Minibinder substitutions against a Nanchangia anserum response regulator

The target was a two-component system response regulator from Nanchangia anserum, possibly a single domain of it.

Target sequence: MTQGDDVADTDYLDLLVYSEDSALREAVISAVGSRPGKGLPRARWTEAATAAGAQDKIHHGNFAAIVLDAETTKVSGMVLAKTLEQEEDTVPPVIMLVARPQDEWLARFSGAMTCVALPIDPRELQEAVAGAVA

Starting binder: DIDEAIEAFREALEILYSNKKFRPDAEELKDRAKEIISSSDKHHHSLSSAQDLVRLARFLTELTYEAQRR

Predicted structure:
């Protein structure tokens, strides 16, 4: 009789963002928002500031996609992606943030599924996340 | 500046070749570097090619360091 559609969305889209730049990590999270796309679960973010921390979290986690910053000053997201490809049994879909579009080939060589140019366009990043998890 | 990038790339490549795990990657990156260098020989402006080589050399150097720590 009552239409109590009290459906709690308990599923999350687990996502990781790697960058040494905390402002860039916040920008990624803000640009994707709580829902990366229609019909997708709410995003639940894990942040990593170091490549070792990112690899550890990816090894122990189960992320639907990971966003890596190619422009980090220590270990590039591209080097991290290549390292994951060689050392992990499974690597989540990789979205690579690049400053220069001409670096897309190197990002893809490193294992990136999708490249997103900096500065972040929220629509482009949302589309990249939605495409990676589809 | 392109000469500096070529020398940095050559040095990093030698280190990466010494690691059998990364030798196929080193071969592919060597081929890409040759393409970048060949392209710059056809242009009066090689700033973009120098930047590409510097980026590639940095990638190779970082990858080599990570490979040695494994």
């Amino acid at each position: 009789m009552t239409q109590g559609d009290d459906v709690a969305d308990t599923d999350y889209l687990d996502l990781l963002v790697y960058s040494e730049d905390s402002a860039l990590r916040e920008a990624v999270i803000s640009a994707v928002g709580s829902r990366p796309g229609k019909g997708l679960p709410r995003a639940r973010w894990t942040e990593a500031a170091t490549a070792a921390g990112a690899q550890d979290k990816i090894h122990h986690g189960n992320f639907a996609a990971i966003v890596l910053d190619a422009e980090t000053t220590k270990v590039s997201g591209m080097v991290l992606a290549k390292t994951l490809e060689q050392e992990e049994d499974t690597v989540p879909p990789v979205i690579m943030l690049v400053a220069r579009p001409q670096d897309e080939w190197l990002a893809r060589f490193s294992g990136a599924m999708t490249c997103v140019a900096l500065p972040i366009d929220p629509r482009e990043l949302q589309e990249a996340v939605a495409g990676a998890v589809a | 500046d392109i000469d500096e990038a070529i020398e940095a790339f050559r040095e990093a490549l030698e280190i990466l070749y010494s690691n059998k795990k990364f030798r196929p990657d080193a071969e592919e990156l060597k081929d890409r570097a040759k393409e970048i260098i060949s392209s710059s020989d056809k242009h009066h402006h090689s700033l973009s090619s120098a930047q590409d080589l510097v980026r590639l050399a940095r990638f190779l150097t970082e990858l080599t360091y990570e490979a040695q720590r494994r």

All structures and binding effects here came from computation, not from measurement.

The first mutant, E62Q, left predicted affinity essentially unchanged. In the binder's third helix, E62 had hydrogen-bonded to the backbone of target S76 and rested against V79. Glutamine kept these contacts and also reached target V75 and the K74 backbone, while binder R55 traded its hydrogen bond to the target A70 backbone for contact with R100. The charge at position 62 appeared dispensable. The starting design remained the parent.

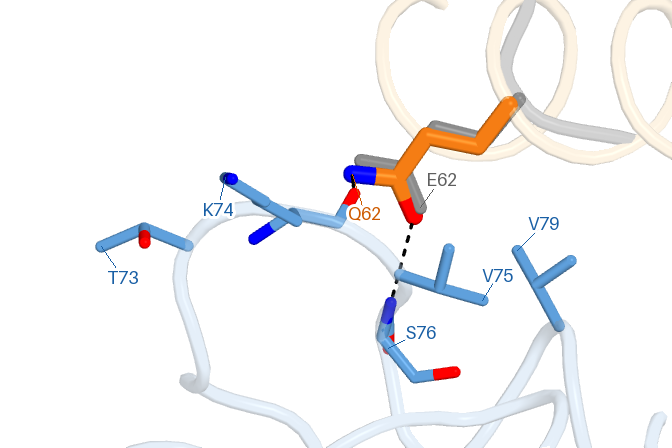
Binder E62Q, with the old side chain in gray, the new one in orange and target residues, including K74, V75, S76 and V79, in blue. Only one of the repeated predictions is pictured each time, with dashes for its possible hydrogen bonds; the text counts only contacts that most of the models share.

With F22L, R55K and E62L together, computed binding went down. L22 still touched target Q86, and K55 kept the salt bridges to target E71 and D103, but it lost the bond to the A70 backbone and sat near the like charge of R100. L62 stayed against target V79 but could not hydrogen-bond to S76. The lost backbone bonds were a plausible cause, though no substitution was isolated.

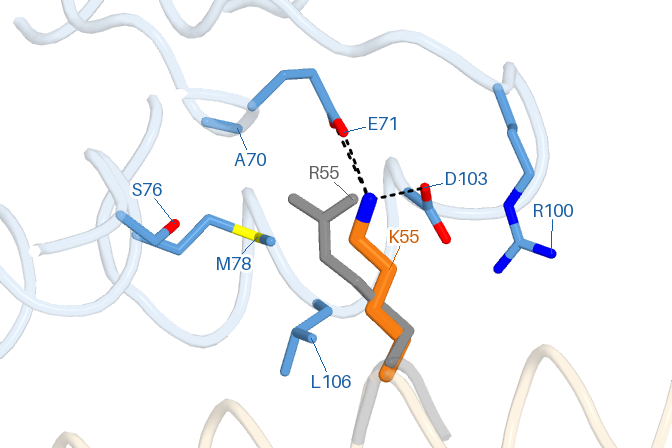
Binder R55K near target A70, E71, R100 and D103.

The predicted effect of E66P was negative. E66, late in the third helix, had only grazed target V75, V79 and T83, and proline made no lasting contact. Binder K21 and R58 gained hydrogen bonds to the target backbone, but R55 lost its own and R70 let go of target E87. Proline lacks a backbone amide hydrogen and may have distorted the end of the helix.

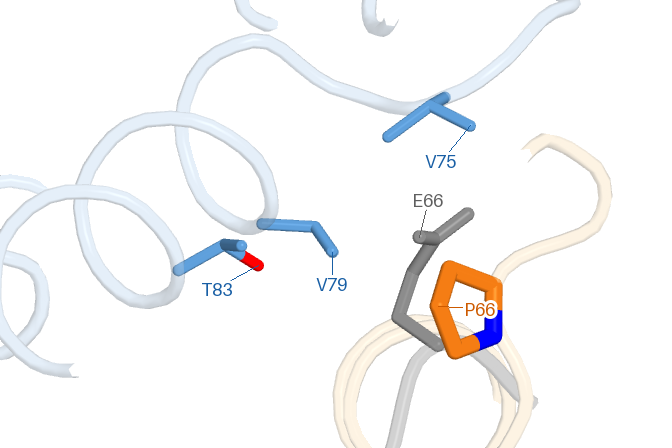
Binder E66P beside target V75, V79 and T83.

D25T was expected to reduce affinity sharply. From the second helix, D25 had formed a salt bridge with target K82 and leaned on F109. The mutant could not be placed reliably on the target, so its contacts were unknown. Threonine is uncharged, which suggested that the pairing with K82 mattered.

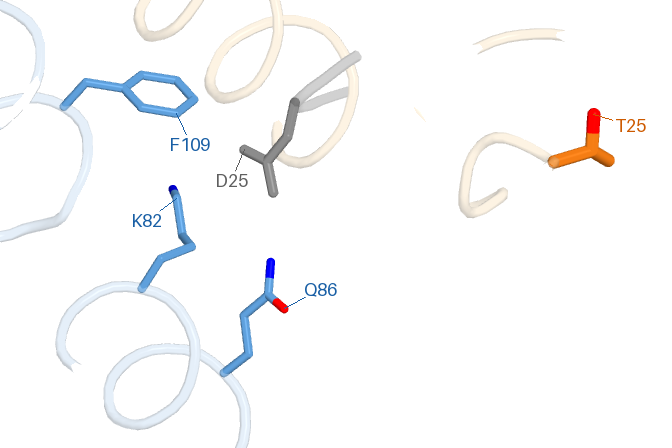
Binder D25T laid onto the parent's pose, with target K82, Q86 and F109.

Predicted affinity increased with F22Y. The ring at this second-helix position still lay against target Q86, and the added hydroxyl formed a hydrogen bond to target E87. Binder L63 also picked up contact with target V79. Tyrosine seemed to suit this polar edge by adding a hydrogen-bond donor while keeping the aromatic surface. This mutant became the parent.

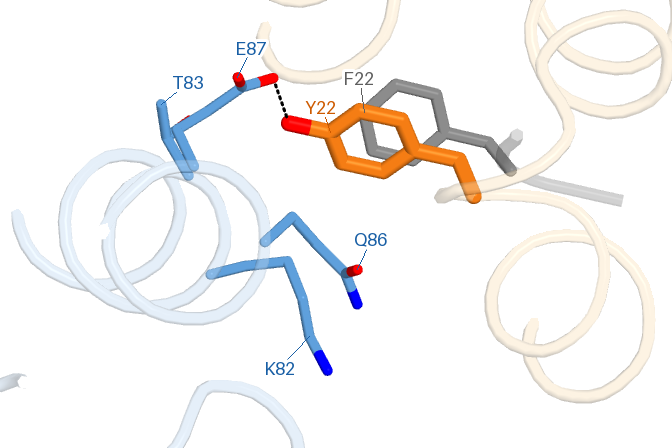
Binder F22Y with target K82, T83, Q86 and E87.

The combination of R32E, D52N and E66H was expected to hurt considerably. E32 still touched target W105, N52 made a hydrogen bond to target R100 in place of a salt bridge, and position 66 shifted from target V75 to T83. Binder R55 also lost its salt bridge to target E71. Weaker charge pairing may have contributed, but the blame could not be divided among the substitutions.

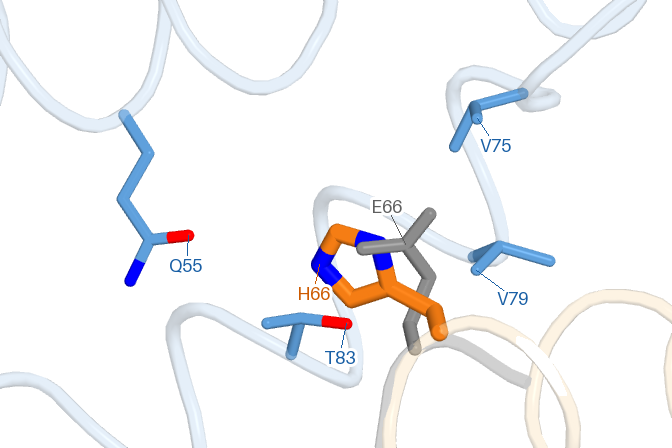
Binder E66H near target Q55, V75, V79 and T83.

E62Q, tried again on the Y22 parent, made no appreciable difference to computed binding. Glutamine kept the contacts with target S76 and V79 and added a hydrogen bond to the K74 backbone. Binder R55 again exchanged target A70 for R100, so the gains and the loss may have cancelled. The substitution was not kept.

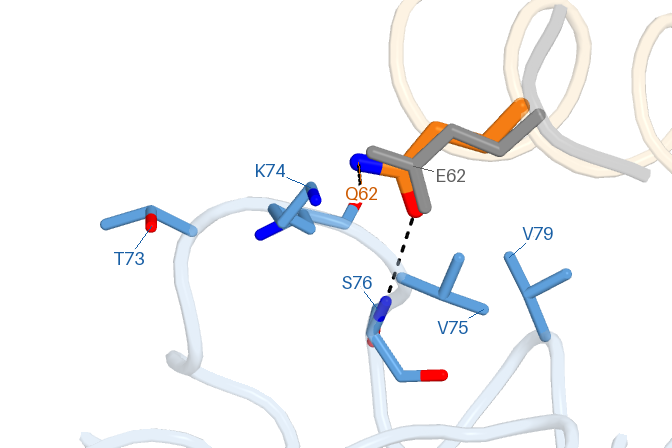
Binder E62Q alongside target K74, S76 and V79.

D25T was also repeated on this parent, and predicted affinity decreased steeply. Here D25 had hydrogen-bonded to target Q86 as well as engaging K82 and F109, and the threonine mutant again had no dependable binding mode. Those interactions apparently outweighed any repulsion between the aspartate and nearby target E85.

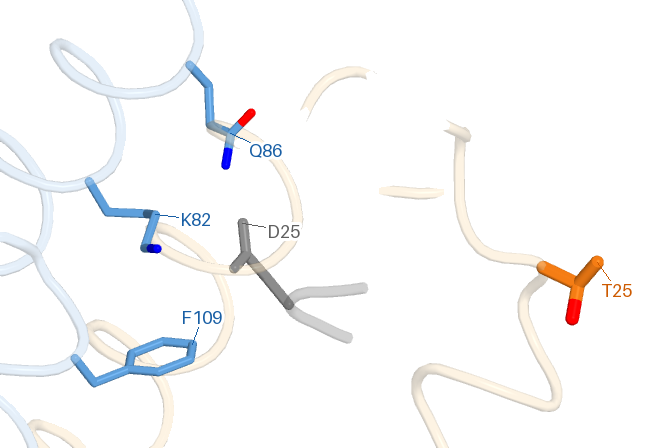
Binder D25T superimposed on the parent's pose near target K82, Q86 and F109.

For R32K, the predicted effect was neutral. Lysine lay against target W105 from the second helix much as arginine had, probably because either offers a long, positively tipped chain to the indole ring. Binder R55 lost its bond to the target A70 backbone at no evident cost, which argued that this bond mattered little. The parent kept R32.

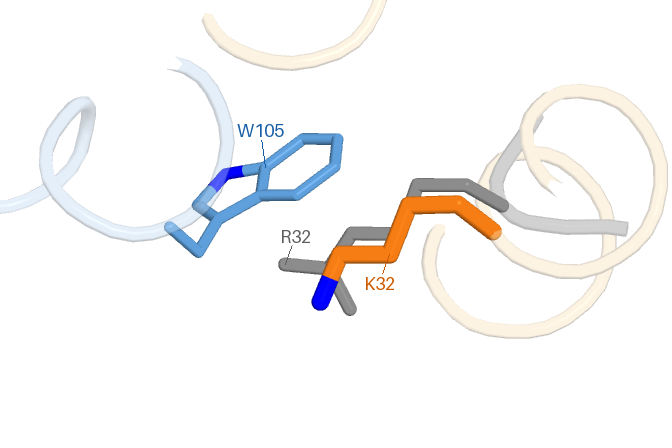
Binder R32K next to target W105.

Computed binding went down a long way with L29Q, F59V and E62R. In the parent, L29 had touched target F109, F59 had nestled among target M78, V79, L106 and F109, and E62 had bonded to the target S76 backbone. No trustworthy complex emerged for the mutant. A polar residue and a smaller one would probably cover this hydrophobic patch poorly, though the arginine could also have contributed.

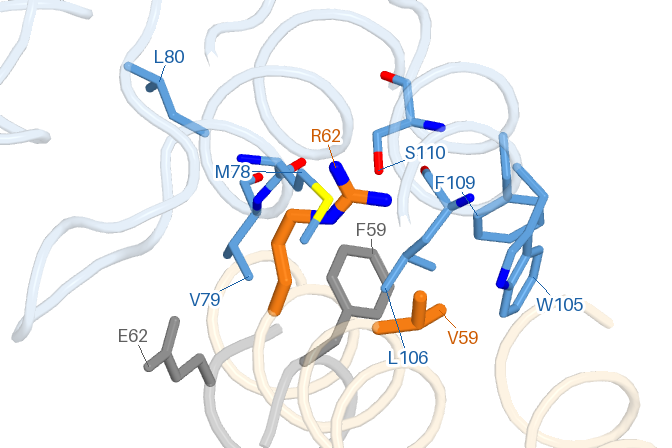
Binder F59V and E62R laid onto the parent's pose, with target M78, V79, L106 and F109.

L56E was expected to reduce affinity. The leucine, in the third helix, had rested on target W105, whereas glutamate lay against L106. Binder F59 gained contact with target S110, but R55 lost its salt bridges to target E71 and D103, and E62 its bond to target S76. A carboxylate in these nonpolar surroundings probably unsettled the neighboring polar contacts.

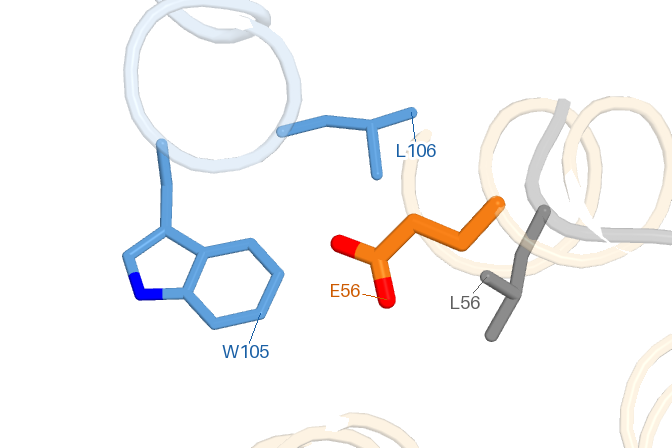
Binder L56E beside target W105 and L106.

Predicted affinity decreased with E66D. Glutamate had touched target V75, while the shorter aspartate hydrogen-bonded to target T83 and brought its charge close to E87. Binder L63 lost contact with target V79, and R70 its hydrogen bond to target Q55. Charge repulsion and aspartate's lower helix propensity may have outweighed the new bond.

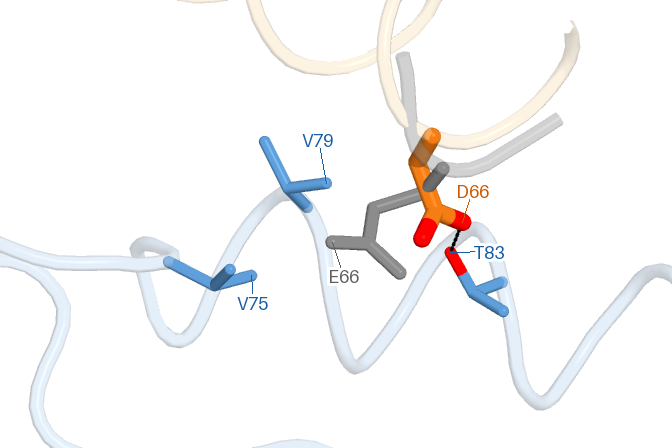
Binder E66D with target V75, V79 and T83.

R58T was expected neither to help nor to hurt. Although next to F59 in the third helix, position 58 made no persistent contact with the target as arginine or as threonine, which likely explained the tolerance. R58 was retained.

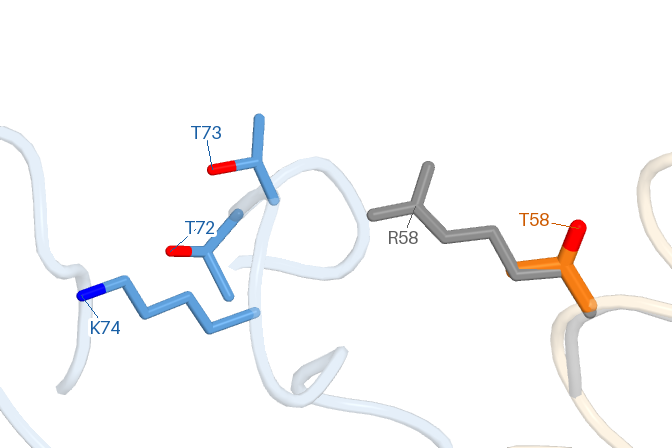
Binder R58T near target T72, T73 and K74.

With E28Q, computed binding went up. Glutamate and glutamine alike lay against target F109 from the second helix, so the contacts did not explain the gain. One possibility was that a neutral amide is easier than a carboxylate to shield from water beside an aromatic ring. The mutant, carrying Y22 and Q28, became the parent.

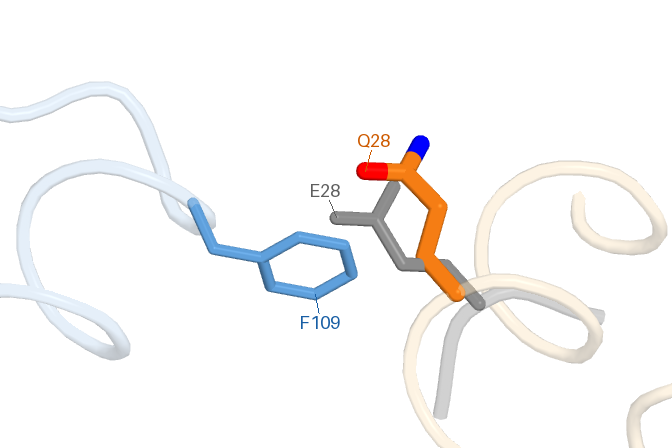
Binder E28Q next to target F109.

Together, S48E, E62Q and R70Q were expected to enhance affinity. S48 had only brushed target R100, and E48 found no stable partner. Q62 added its hydrogen bond to the target K74 backbone. At the binder's C-terminus, Q70 kept the contacts with target Q55, T83 and E87 but gave up the salt bridge, and E87 instead paired with binder K21 and again hydrogen-bonded to Y22. Binder R55 lost its bond to target A70 and sat near the positive charge of R100. Because E62Q alone had been neutral, the gain may have involved the other substitutions, but none could be credited individually. All were carried forward.

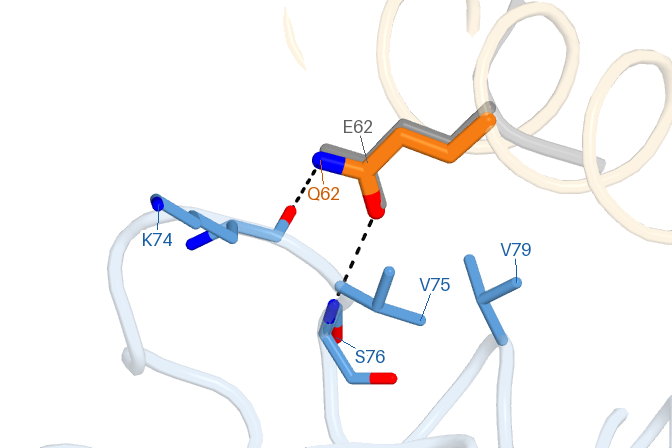
Binder E62Q with target K74, V75, S76 and V79.

The predicted effect of D25G, R32Q and Q70R was strongly negative. The parent had used D25 against target K82, Q86 and F109, R32 against target W105, and Q70 against target Q55, T83 and E87. The mutant's placement was too uncertain to compare. Given the D25T results, losing the aspartate was the likeliest cause, although the other substitutions could not be cleared.

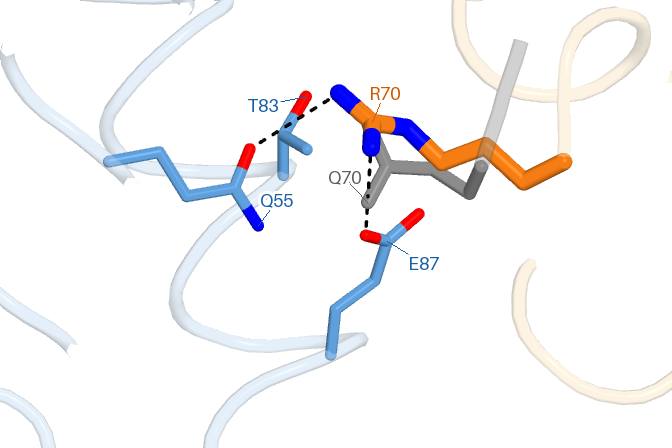
Binder Q70R overlaid on the parent's pose, with target Q55, T83 and E87.

F59L on its own decreased predicted affinity greatly. The phenyl ring had spanned target M78, V79, L106 and F109, and with leucine the binder found no convincing position on the target. Being hydrophobic was evidently not enough, and the patch seemed to need the size or flat shape of the ring.

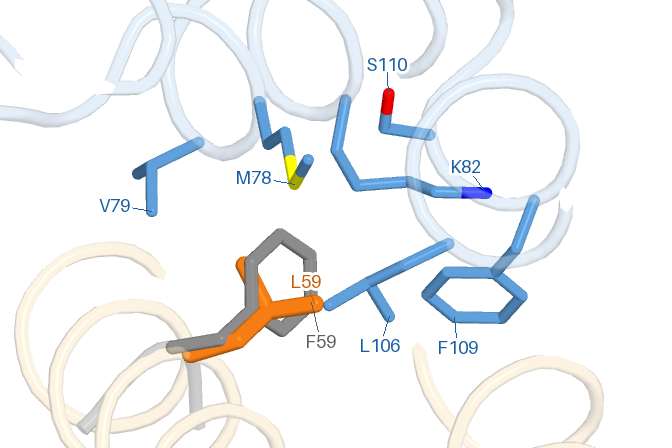
Binder F59L laid onto the parent's pose among target M78, V79, L106 and F109.

A mutant combining I6Y, E11K and E66Q was expected to hurt substantially. Positions 6 and 11, in the first helix, had no sustained target contact before or after. Q66 kept target V75 but lost V79, binder K21 lost its salt bridge to target E87, and Q70 separated from target Q55 and T83. The first-helix substitutions may have disturbed the binder's fold, or the glutamate at 66 may have been needed. The parent was unchanged.

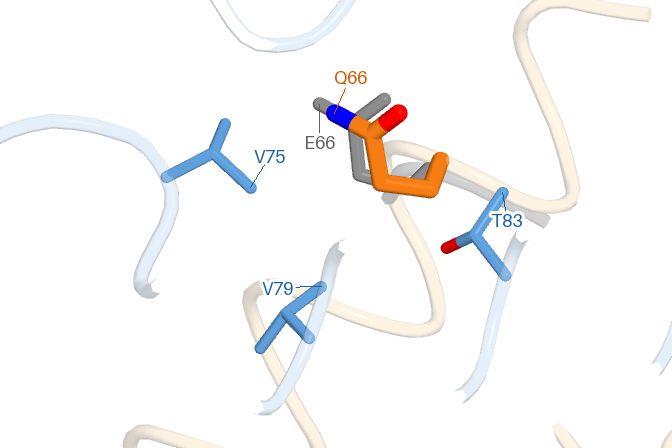
Binder E66Q beside target V75, V79 and T83.

The best design overall carried F22Y, E28Q, S48E, E62Q and R70Q. Its computed binding was far better than that of the start, and its interface was predicted with confidence.

Final binder: DIDEAIEAFREALEILYSNKKYRPDAEQLKDRAKEIISSSDKHHHSLESAQDLVRLARFLTQLTYEAQRQ

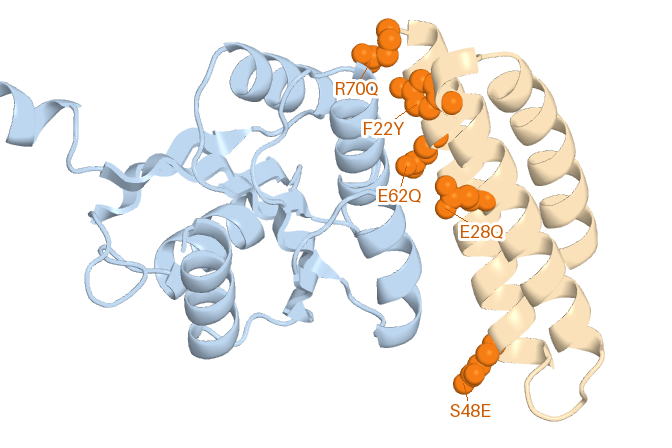
The final complex, with the target in pale blue, the binder in pale orange and the side chains that differ from the start as orange spheres.

The predictions favored a binder whose second and third helices covered the target's hydrophobic patch of M78, V79, W105, L106 and F109. On the binder, this called for phenylalanine at 59, supported by leucines at 29, 56 and 63, with neutral glutamine at 28 and either arginine or lysine at 32. Charge pairs flanked the patch. Binder D25 with target K82 had the clearest support, while binder D52 with target R100 and binder R55 with target E71 and D103 were only altered in combinations.

At the edge formed by target Q86 and E87, the predictions favored tyrosine at binder position 22, with K21 supplying a salt bridge. Glutamine was compatible with positions 62 and 70, where it kept the hydrogen bonds, and glutamate remained the choice at 66, since every mutant that replaced it had lower predicted affinity. The changes to avoid in the binder were shrinking F59, removing the carboxylate of D25, putting an acidic side chain at 56, and placing proline or aspartate at 66.